Client: A glutamate on one helix of my target, a nitroreductase domain-containing protein from Epsilonproteobacteria, meets several residues of an antibody Fv. Each chain is numbered sequentially.

Target: MEDKFLAAMQRRFACKRFLQKSIPQEDFDVILEYARLSPSSFGMEPWRLLVITDQKIKEELQPLCWNQKQITTCSHLVVIKADRAVVQDKEYIAKMFARRGLSPEATRAYIDRYFAFLQKQDIDCWVQKQCYIAAANMMTGAAYRGIDSCPIEGFEKEKVEEYLQPHNQSVALMVAFGYCAMERPPKKRLQRDEIVEFR

Starting Fv: VH: EVQLLESGGGLVQPGGSLRLSCAASGLTLKKKESTWVRQAPGKGLEWVSGILKSVDLTYYADSVKGRFTISRDNSKNTLYLQMNSLRAEDTAVYYCAKEHRSGSGLGYWGQGTLVTVSS VL: DIQMTQSPSSLSASVGDRVTITCRSSQGINNYLAWYQQKPEKAPQSLIYAAKNLQSGVPSRFSGSGSGTDFTLTISNLQPEDFATYYCQQQFPTTSTFGGGTKVEIK

This is the structural model for those sequences.
């Protein structure tokens, strides 16, 4: 439905302060489904989501996130982590490729191609790029359902990771979800011909 | 306690066949990558074959490819190595070995079973 | 196939010595390298995995280092129970290879 999707894109904005109103679990579960169904390179799905609703944890995180008010005012704070370990684990990789239903020979060939590709990558950067795909789908999908969000990169990465203690994972970004206490500003975007070139 | 016990070794003539078994207790085989490693008398270790835990994807050393088949029977918690077209150079103690966990090297080893290929 | 060149093939050392054993792979294997100790007439025992991580129960005098193609096992303050044969093993990407082994003998 083009009109409804475009409306979601127009609605979505970076909300800096939320109302004290919780998102119903049923609605938030759908937002999580949008992340789960997101595409990823080779289908590796390297994102791991930590959902924080505990107010004390949000209050402890806020100083580590440049004192941004959306951290403590949101209904749900999602920490999107990138897992570099699973994408290098041959058992995980084999499991992910086995879903394609190919012959053993074809599966071995895909695994070999994947490892050759991986050796050429900055793995930390590569897994974090995938996390932004999931984040974009969550934010747009939330807007489609009338739920506001804010993507957050302003945080002290080392201190946040020390606090959360992720196992072989890094924090890619956070997204705050809730109902915004502020009016949606007008969209400001470059013109289409400034960002699109046909060949 | 995880224990691995190999069996099925013995004396066989060149061109013959043997089937080795590795019975596991204290853990399920399907949850760990499983391998066969051999050691000829007075020689070093040689990796022979492996089977992944999450799928039945198998791998072989070039020296045995086409002659040996690794398999697993999860209902019996047993790993097998079917060895066909045996050669004198296949004479070795055969160990089964398993990871403690993914990526941790081979932490569990059996005591080995001797295969002698001689006329 | 990835070849593992292990050196030396043997060495003589005294209790208390520091010994170093090396493995070189024919191509990059990241950190997918393990070290094993084998005593006569026994199955091998795992010492180190992922190039540098000690297996549970292994004394801290054992250490591993390296990544890519060049790897080292170091035994500090050699003890009588450390006289054995040592092997490296790579598992990258899917098949595996052992090094030729290093026999550590009493001087």
């Amino acid at each position: 439905m083009e009109d409804k999707f475009l409306a979601a894109m127009q609605r979505r904005f970076a909300c800096k302060r939320f109302l004290q109103k919780s998102i119903p679990q049923e609605d938030f579960d759908v937002i999580l489904e949008y992340a789960r169904l997101s595409p990823s390179s080779f289908g590796m799905e390297p994102w791991r989501l930590l959902v924080i609703t505990d107010q004390k944890i949000k209050e402890e995180l806020q100083p580590l996130c440049w004192n941004q008010k959306q951290i403590t005012t949101c209904s749900h704070l999602v920490v999107i982590k990138a897992d570099r370990a699973v994408v290098q684990d041959k058992e995980y990789i084999a499991k992910m490729f086995a879903r394609r239903g190919l012959s053993p020979e074809a599966t071995r060939a895909y695994i070999d191609r994947y490892f050759a590709f991986l050796q050429k990558q900055d793995i930390d950067c590569w897994v974090q790029k995938q996390c932004y795909i999931a984040a974009a789908n969550m934010m747009t999908g939330a807007a489609y359902r009338g739920i506001d969000s804010c993507p957050i990169e302003g945080f002290e990465k080392e201190k946040v990771e020390e606090y959360l203690q992720p196992h072989n994972q890094s924090v890619a970004l956070m997204v705050a979800f809730g109902y915004c206490a502020m009016e949606r500003p007008p969209k400001k975007r470059l013109q289409r011909d400034e960002i699109v070139e046909f060949r | 306690e995880v224990q691995l016990l190999e069996s099925g070794g013995g004396l066989v003539q060149p061109g013959g066949s043997l089937r080795l078994s590795c019975a596991a207790s204290g853990l399920t085989l399907k949850k760990k990558e499983s391998t066969w490693v051999r050691q000829a008398p007075g020689k070093g270790l040689e990796w022979v074959s492996g089977i992944l835990k999450s799928v039945d994807l198998t791998y072989y050393a070039d020296s045995v490819k086409g002659r040996f088949t690794i398999s697993r029977d999860n209902s019996k918690n047993t790993l097998y190595l079917q060895m066909n077209s045996l050669r004198a150079e296949d004479t070795a103690v055969y160990y089964c070995a398993k990871e403690h966990r993914s990526g941790s090297g081979l932490g569990y080893w059996g005591q080995g079973t001797l295969v002698t290929v001689s006329s | 196939d990835i070849q593992m060149t292990q050196s030396p093939s043997s060495l003589s050392a005294s209790v208390g010595d520091r010994v170093t054993i090396t493995c070189r792979s024919s191509q990059g294997i990241n950190n997918y390298l393990a070290w094993y100790q084998q005593k006569p007439e026994k199955a091998p025992q795992s010492l180190i995995y992922a190039a540098k991580n000690l297996q549970s129960g292994v004394p801290s005098r054992f250490s591993g280092s390296g990544s890519g193609t060049d790897f080292t096992l170091t035994i500090s303050n050699l003890q009588p129970e450390d006289f054995a044969t040592y092997y490296c093993q790579q598992q990258f990407p899917t098949t595996s290879t052992f090094g030729g082994g290093t026999k550590v003998e009493i001087k």

What surrounds that glutamate?

Consultant: The target's Glu91 and neighbouring Lys90 face CDR-H1 and CDR-H2. A second helical stretch presents Arg108 to VH, and Phe115 and Gln119 to VL. Every structure and mutation effect here comes from prediction, not measurement.

Client: Would VH Ser54Lys/VL Thr94His help or hurt the interaction?

Consultant: Hurt, by prediction, so the starting design remains the reference. Ser54 in CDR-H2 hydrogen-bonds to the target's Glu91, while Thr94 in CDR-L3 grazes Lys90, Ile111 and Asp112. The mutant has no reliable placement, and neither change can be singled out.

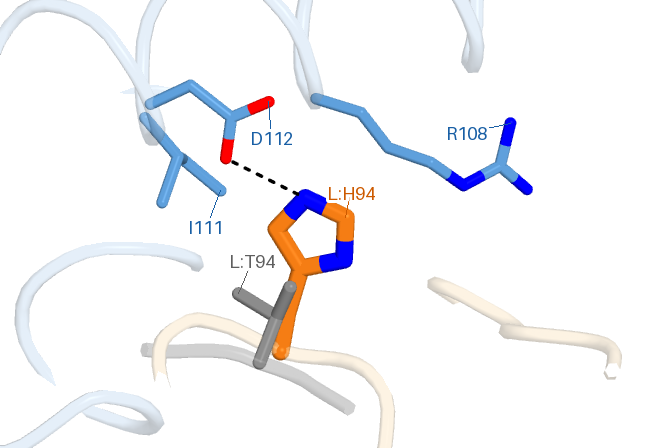
VL Thr94His near target Arg108, Ile111 and Asp112, with the old side chain gray, the new one orange and target residues blue. The close-ups each come from a single predicted structure, whose polar contacts are dashed; a bond that most other predictions lack is treated as absent in the text.

Client: Assume VH Val55Tyr is introduced. Is binding predicted to drop?

Consultant: Yes, it is predicted to drop. Valine only brushes the target's Ala94 and Ala98, and tyrosine leaves the docking uncertain. There may be too little room for a ring against that helix.

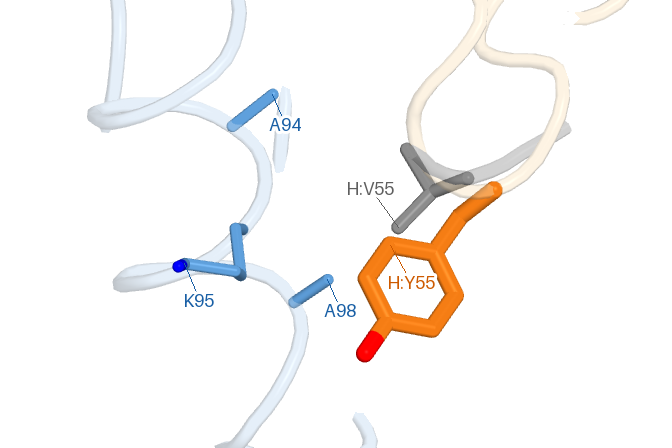
VH Val55Tyr beside target Ala94, Lys95 and Ala98.

Client: Is binding gained or reduced with VH Lys53Gly/Ser54Asn?

Consultant: Gained, in prediction, making this the reference. Position 53 stops packing on the target's Glu91 and position 54 loses one hydrogen bond to it, but their backbone-mediated bonds survive. VH Glu33 exchanges an unfavourable charge pairing with Glu91 for a backbone hydrogen bond, suggesting the pair lets the loops settle better.

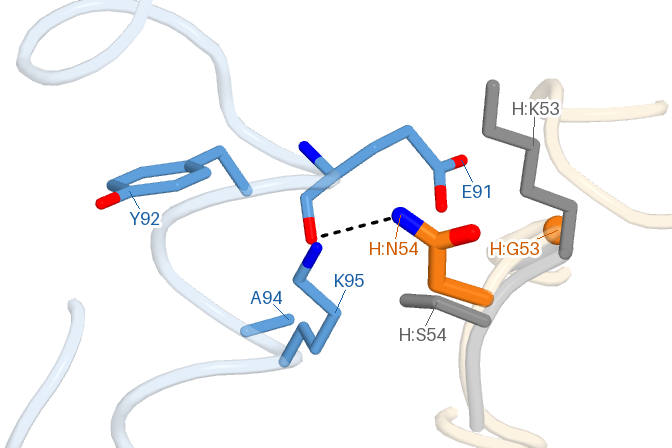
VH Lys53Gly/Ser54Asn with target Glu91, Tyr92, Ala94 and Lys95.

Client: Verdict on VH Tyr59Ile?

Consultant: Predicted to be detrimental. Tyrosine lies against the target's Arg108, which isoleucine scarcely reaches. A flat ring probably suits arginine better, and new packing by VH Val55 and VL Thr94 does not compensate.

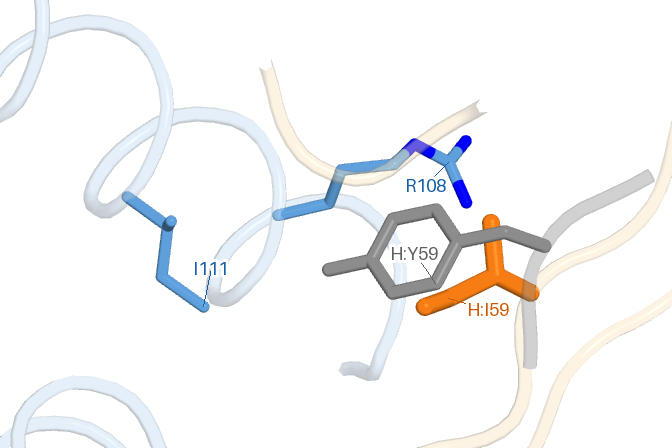
VH Tyr59Ile near target Arg108 and Ile111.

Client: Would VH Leu52Gln/VL Phe92Ile help or hurt?

Consultant: Neither, really, in the model, so the reference stays. Position 52 shifts from the target's Lys90 and Glu91 to Ala94, and position 92 from Gln119 to Phe115. Extra packing nearby may offset two lost backbone bonds to Glu91.

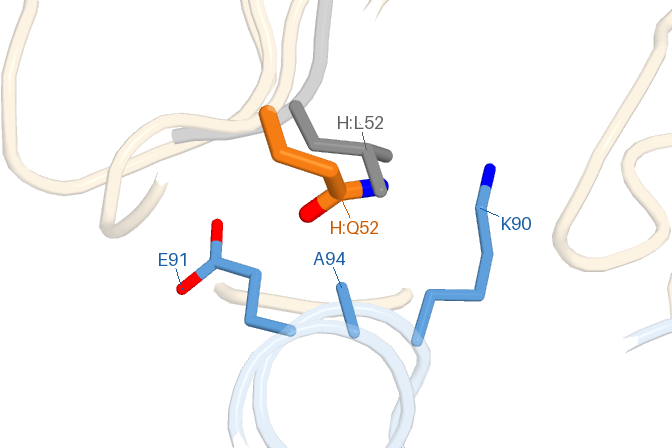
VH Leu52Gln with target Lys90, Glu91 and Ala94.

Client: With VH Lys32Tyr/Thr58Pro, is binding predicted to drop?

Consultant: No, it is predicted to rise, and both carry forward. Position 32 still only skims the target's Glu91, and position 58 keeps its backbone bond to Arg108. The gains lie elsewhere: VH Glu99 forms a salt bridge with Lys90, VH Glu33 packs there, and VH Val55 meets Ala98. Proline may stiffen CDR-H2, though its effect is not isolated.

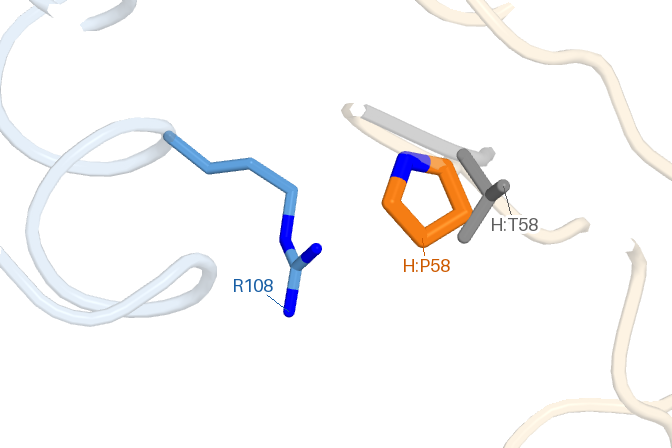
VH Thr58Pro beside target Arg108.

Client: Is binding gained or reduced with VH Leu52Phe?

Consultant: A gain is predicted, giving a new reference. Phenylalanine keeps leucine's contacts with the target's Lys90 and Glu91 and adds Ala94, so the broader ring seems to cover this helix better. VH Ser102 also engages Glu91 and VL Asn30 bonds to Gln119, although VH Tyr59 leaves Arg108 and VL Phe92 leaves Gln119.

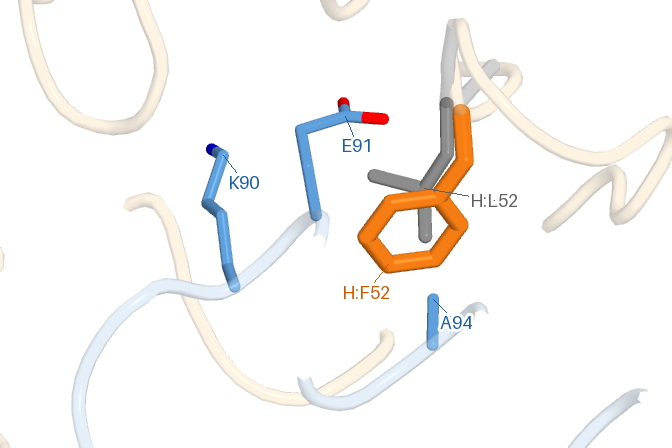
VH Leu52Phe with target Lys90, Glu91 and Ala94.

Client: Verdict on VH Glu33His/Val55Tyr?

Consultant: Strongly detrimental, as computed. Histidine loses the salt bridge to the target's Lys90, while tyrosine touches the same Ala94, Lys95 and Ala98 as valine. VH Asn54, VH Ser102 and VL Gln91 each lose a hydrogen bond to Glu91 or Lys90. Tyrosine may wedge the surfaces apart, but histidine could contribute too.

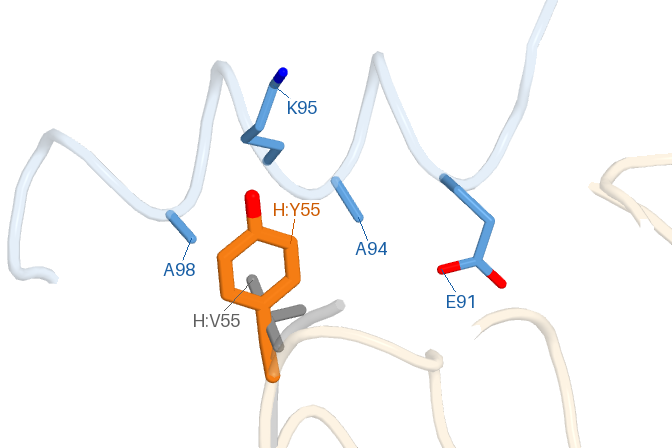
VH Val55Tyr near target Glu91, Ala94, Lys95 and Ala98.

Client: Would VH Tyr32Ala help or hurt?

Consultant: No real change is predicted, and tyrosine stays. Either residue makes only marginal contact with the target's Glu91, so the ring appears dispensable.

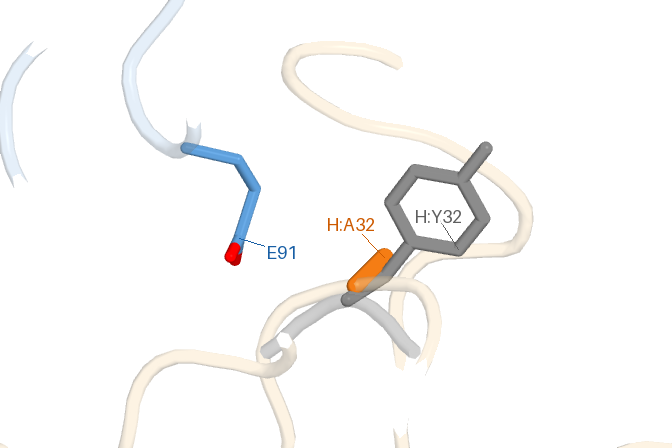
VH Tyr32Ala beside target Glu91.

Client: Assume VH Leu57Tyr/Ser102Tyr. Is binding predicted to drop?

Consultant: Yes, a steep drop is predicted. Leu57 rests on the target's Pro104, Thr107 and Arg108, while Ser102 in CDR-H3 hydrogen-bonds to Asp89 and the backbone of Lys90 and Glu91. With both tyrosines, no dependable complex emerges. Either could be too bulky.

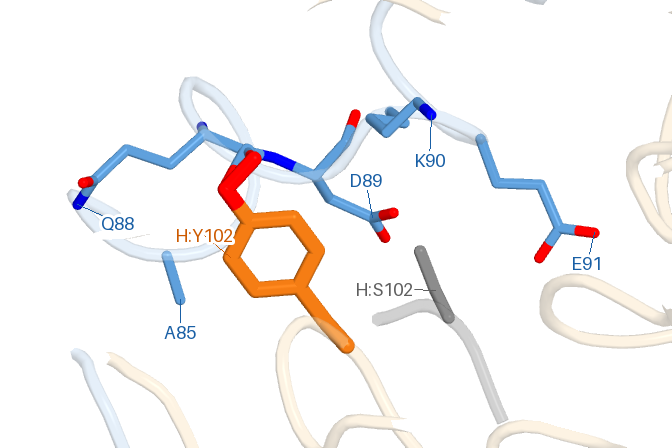
VH Ser102Tyr with target Ala85, Gln88, Asp89, Lys90 and Glu91.

Client: Is binding gained or reduced with VH Phe52Trp?

Consultant: Greatly reduced, the prediction says. Phenylalanine's fit over the target's Lys90, Glu91 and Ala94 gives way to an uncertain arrangement. The larger indole probably exceeds the available space.

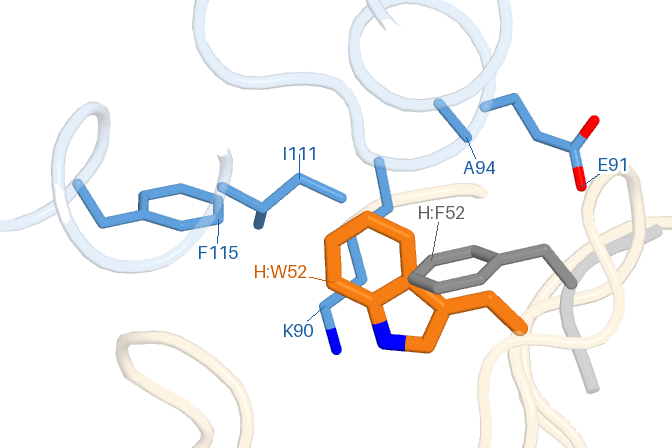
VH Phe52Trp among target Lys90, Glu91, Ala94, Ile111 and Phe115.

Client: Verdict on VH Ser102Leu?

Consultant: Predicted to be highly detrimental. Leucine merely leans on the target's Asp89, giving up serine's hydrogen bonds. VH Glu99 also loses its salt bridge to Lys90, and VL Phe92 its contact with Ile111. This polar spot apparently needs a small hydrogen-bonding side chain.

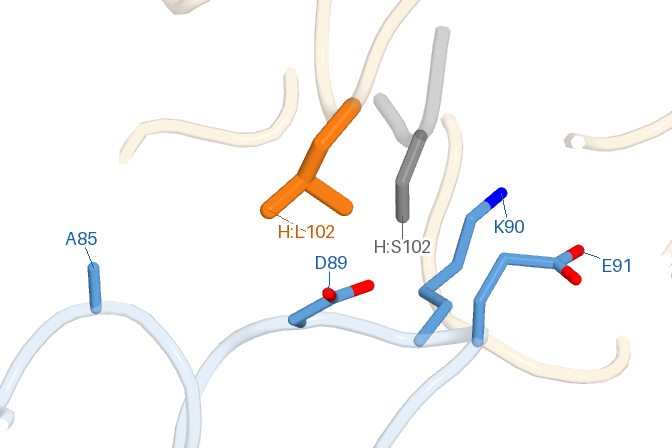
VH Ser102Leu near target Ala85, Asp89, Lys90 and Glu91.

Client: Would VL Asn30Gln/Gln91Glu help or hurt?

Consultant: Neither, by prediction, so they are not kept. In CDR-L1, Asn30 bonds to the target's Gln88 and Gln119 and touches Phe115, whereas glutamine only packs on Gln119. VL position 91 keeps its backbone bond to Lys90, with no salt bridge appearing. The contacts do not explain why the losses cost so little.

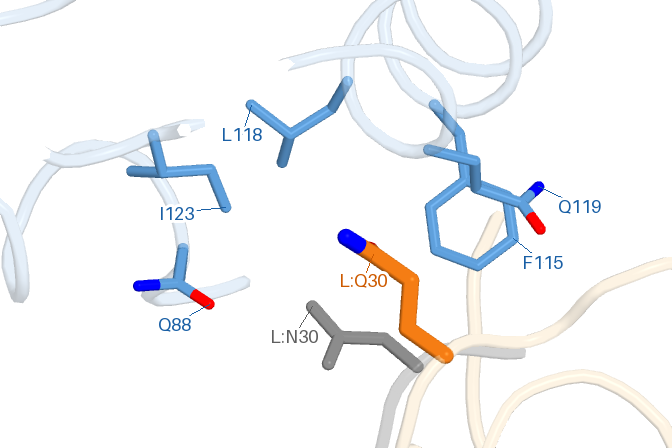
VL Asn30Gln with target Gln88, Phe115, Leu118, Gln119 and Ile123.

Client: With VL Pro93Gly, is binding predicted to drop?

Consultant: No, a rise is predicted, and this becomes the reference. Proline's packing on the target's Phe115 is replaced by a backbone bond to Lys90, and VL Thr94 gains one to Asp112. Glycine may free CDR-L3 to make them. Both VH salt bridges to Lys90 disappear, and VL Asn30 trades its bond to Gln119 for packing.

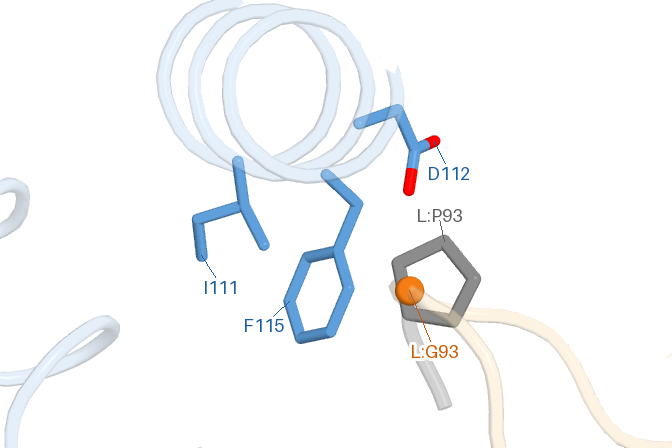
VL Pro93Gly near target Ile111, Asp112 and Phe115.

Client: Is binding gained or reduced with VH Glu33His/Phe52Ile?

Consultant: Reduced, in the model. Position 33 retains its backbone bond to the target's Glu91, and position 52 still contacts Lys90, Glu91 and Ala94. The unchanged contacts leave the drop unexplained, and either mutation could be responsible.

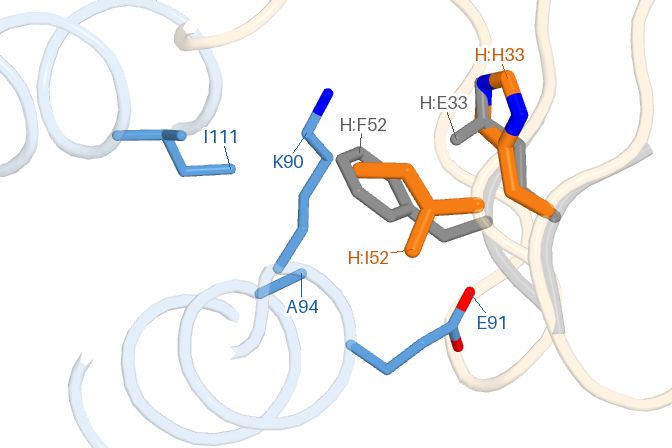
VH Glu33His/Phe52Ile with target Lys90, Glu91, Ala94 and Ile111.

Client: Verdict on VH Asn54Arg?

Consultant: Predicted to be neutral, so asparagine stays. Arginine keeps the bond from its own backbone to the target's Glu91, loses the other contacts there, and brings positive charge near Lys95. That backbone bond may matter more than the side chain.

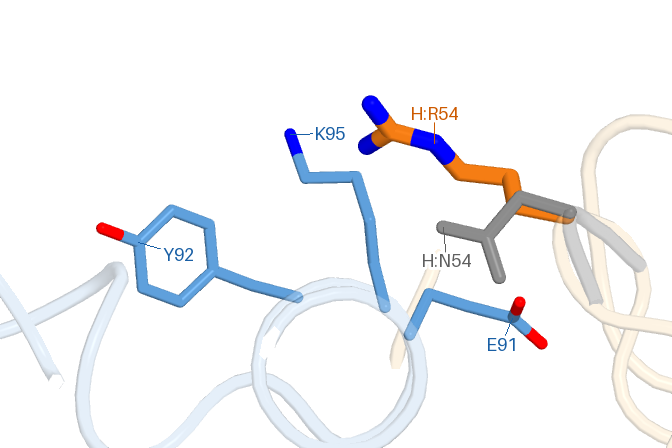
VH Asn54Arg beside target Glu91, Tyr92 and Lys95.

Client: Which design is best overall?

Consultant: The one combining VH Lys32Tyr/Leu52Phe/Lys53Gly/Ser54Asn/Thr58Pro with VL Pro93Gly. It is predicted to bind far better than the start, with a confidently modelled interface.

Final Fv: VH: EVQLLESGGGLVQPGGSLRLSCAASGLTLKKYESTWVRQAPGKGLEWVSGIFGNVDLPYYADSVKGRFTISRDNSKNTLYLQMNSLRAEDTAVYYCAKEHRSGSGLGYWGQGTLVTVSS VL: DIQMTQSPSSLSASVGDRVTITCRSSQGINNYLAWYQQKPEKAPQSLIYAAKNLQSGVPSRFSGSGSGTDFTLTISNLQPEDFATYYCQQQFGTTSTFGGGTKVEIK

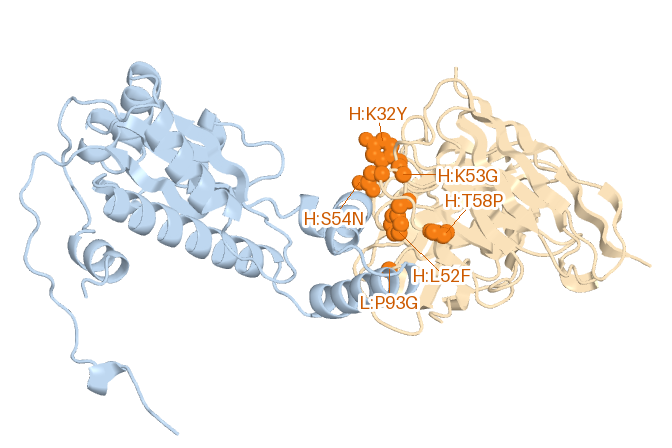
The whole final complex, target pale blue and binder pale orange, with side chains that differ from the start as orange spheres.

Client: What does this target want from a binder?

Consultant: The predictions favor backbone hydrogen bonds: to the target's Glu91 from VH Glu33, Gly53 and Asn54, to Lys90 from VL Gln91 and Gly93, and to Arg108 from VH Pro58. Salt bridges to Lys90 appear optional.

Among side chains, they favor phenylalanine at VH 52 over Lys90, Glu91 and Ala94, compact valine at VH 55, tyrosine at VH 59, small polar serine at VH 102 beside Asp89, and glycine at VL 93. VH Leu57 covers Pro104, Thr107 and Arg108, VL Tyr32 and Phe92 cover Phe115, and VL Thr94 bonds to Asp112. VH 32 seems tolerant, and VH 54 accepts arginine.

They argue against tryptophan at VH 52, tyrosine at VH 55, isoleucine at VH 59 and leucine at VH 102. Histidine at VH 33 or VL 94, lysine at VH 54, isoleucine at VH 52 and tyrosine at VH 57 or 102 are suspect, but only from paired mutations.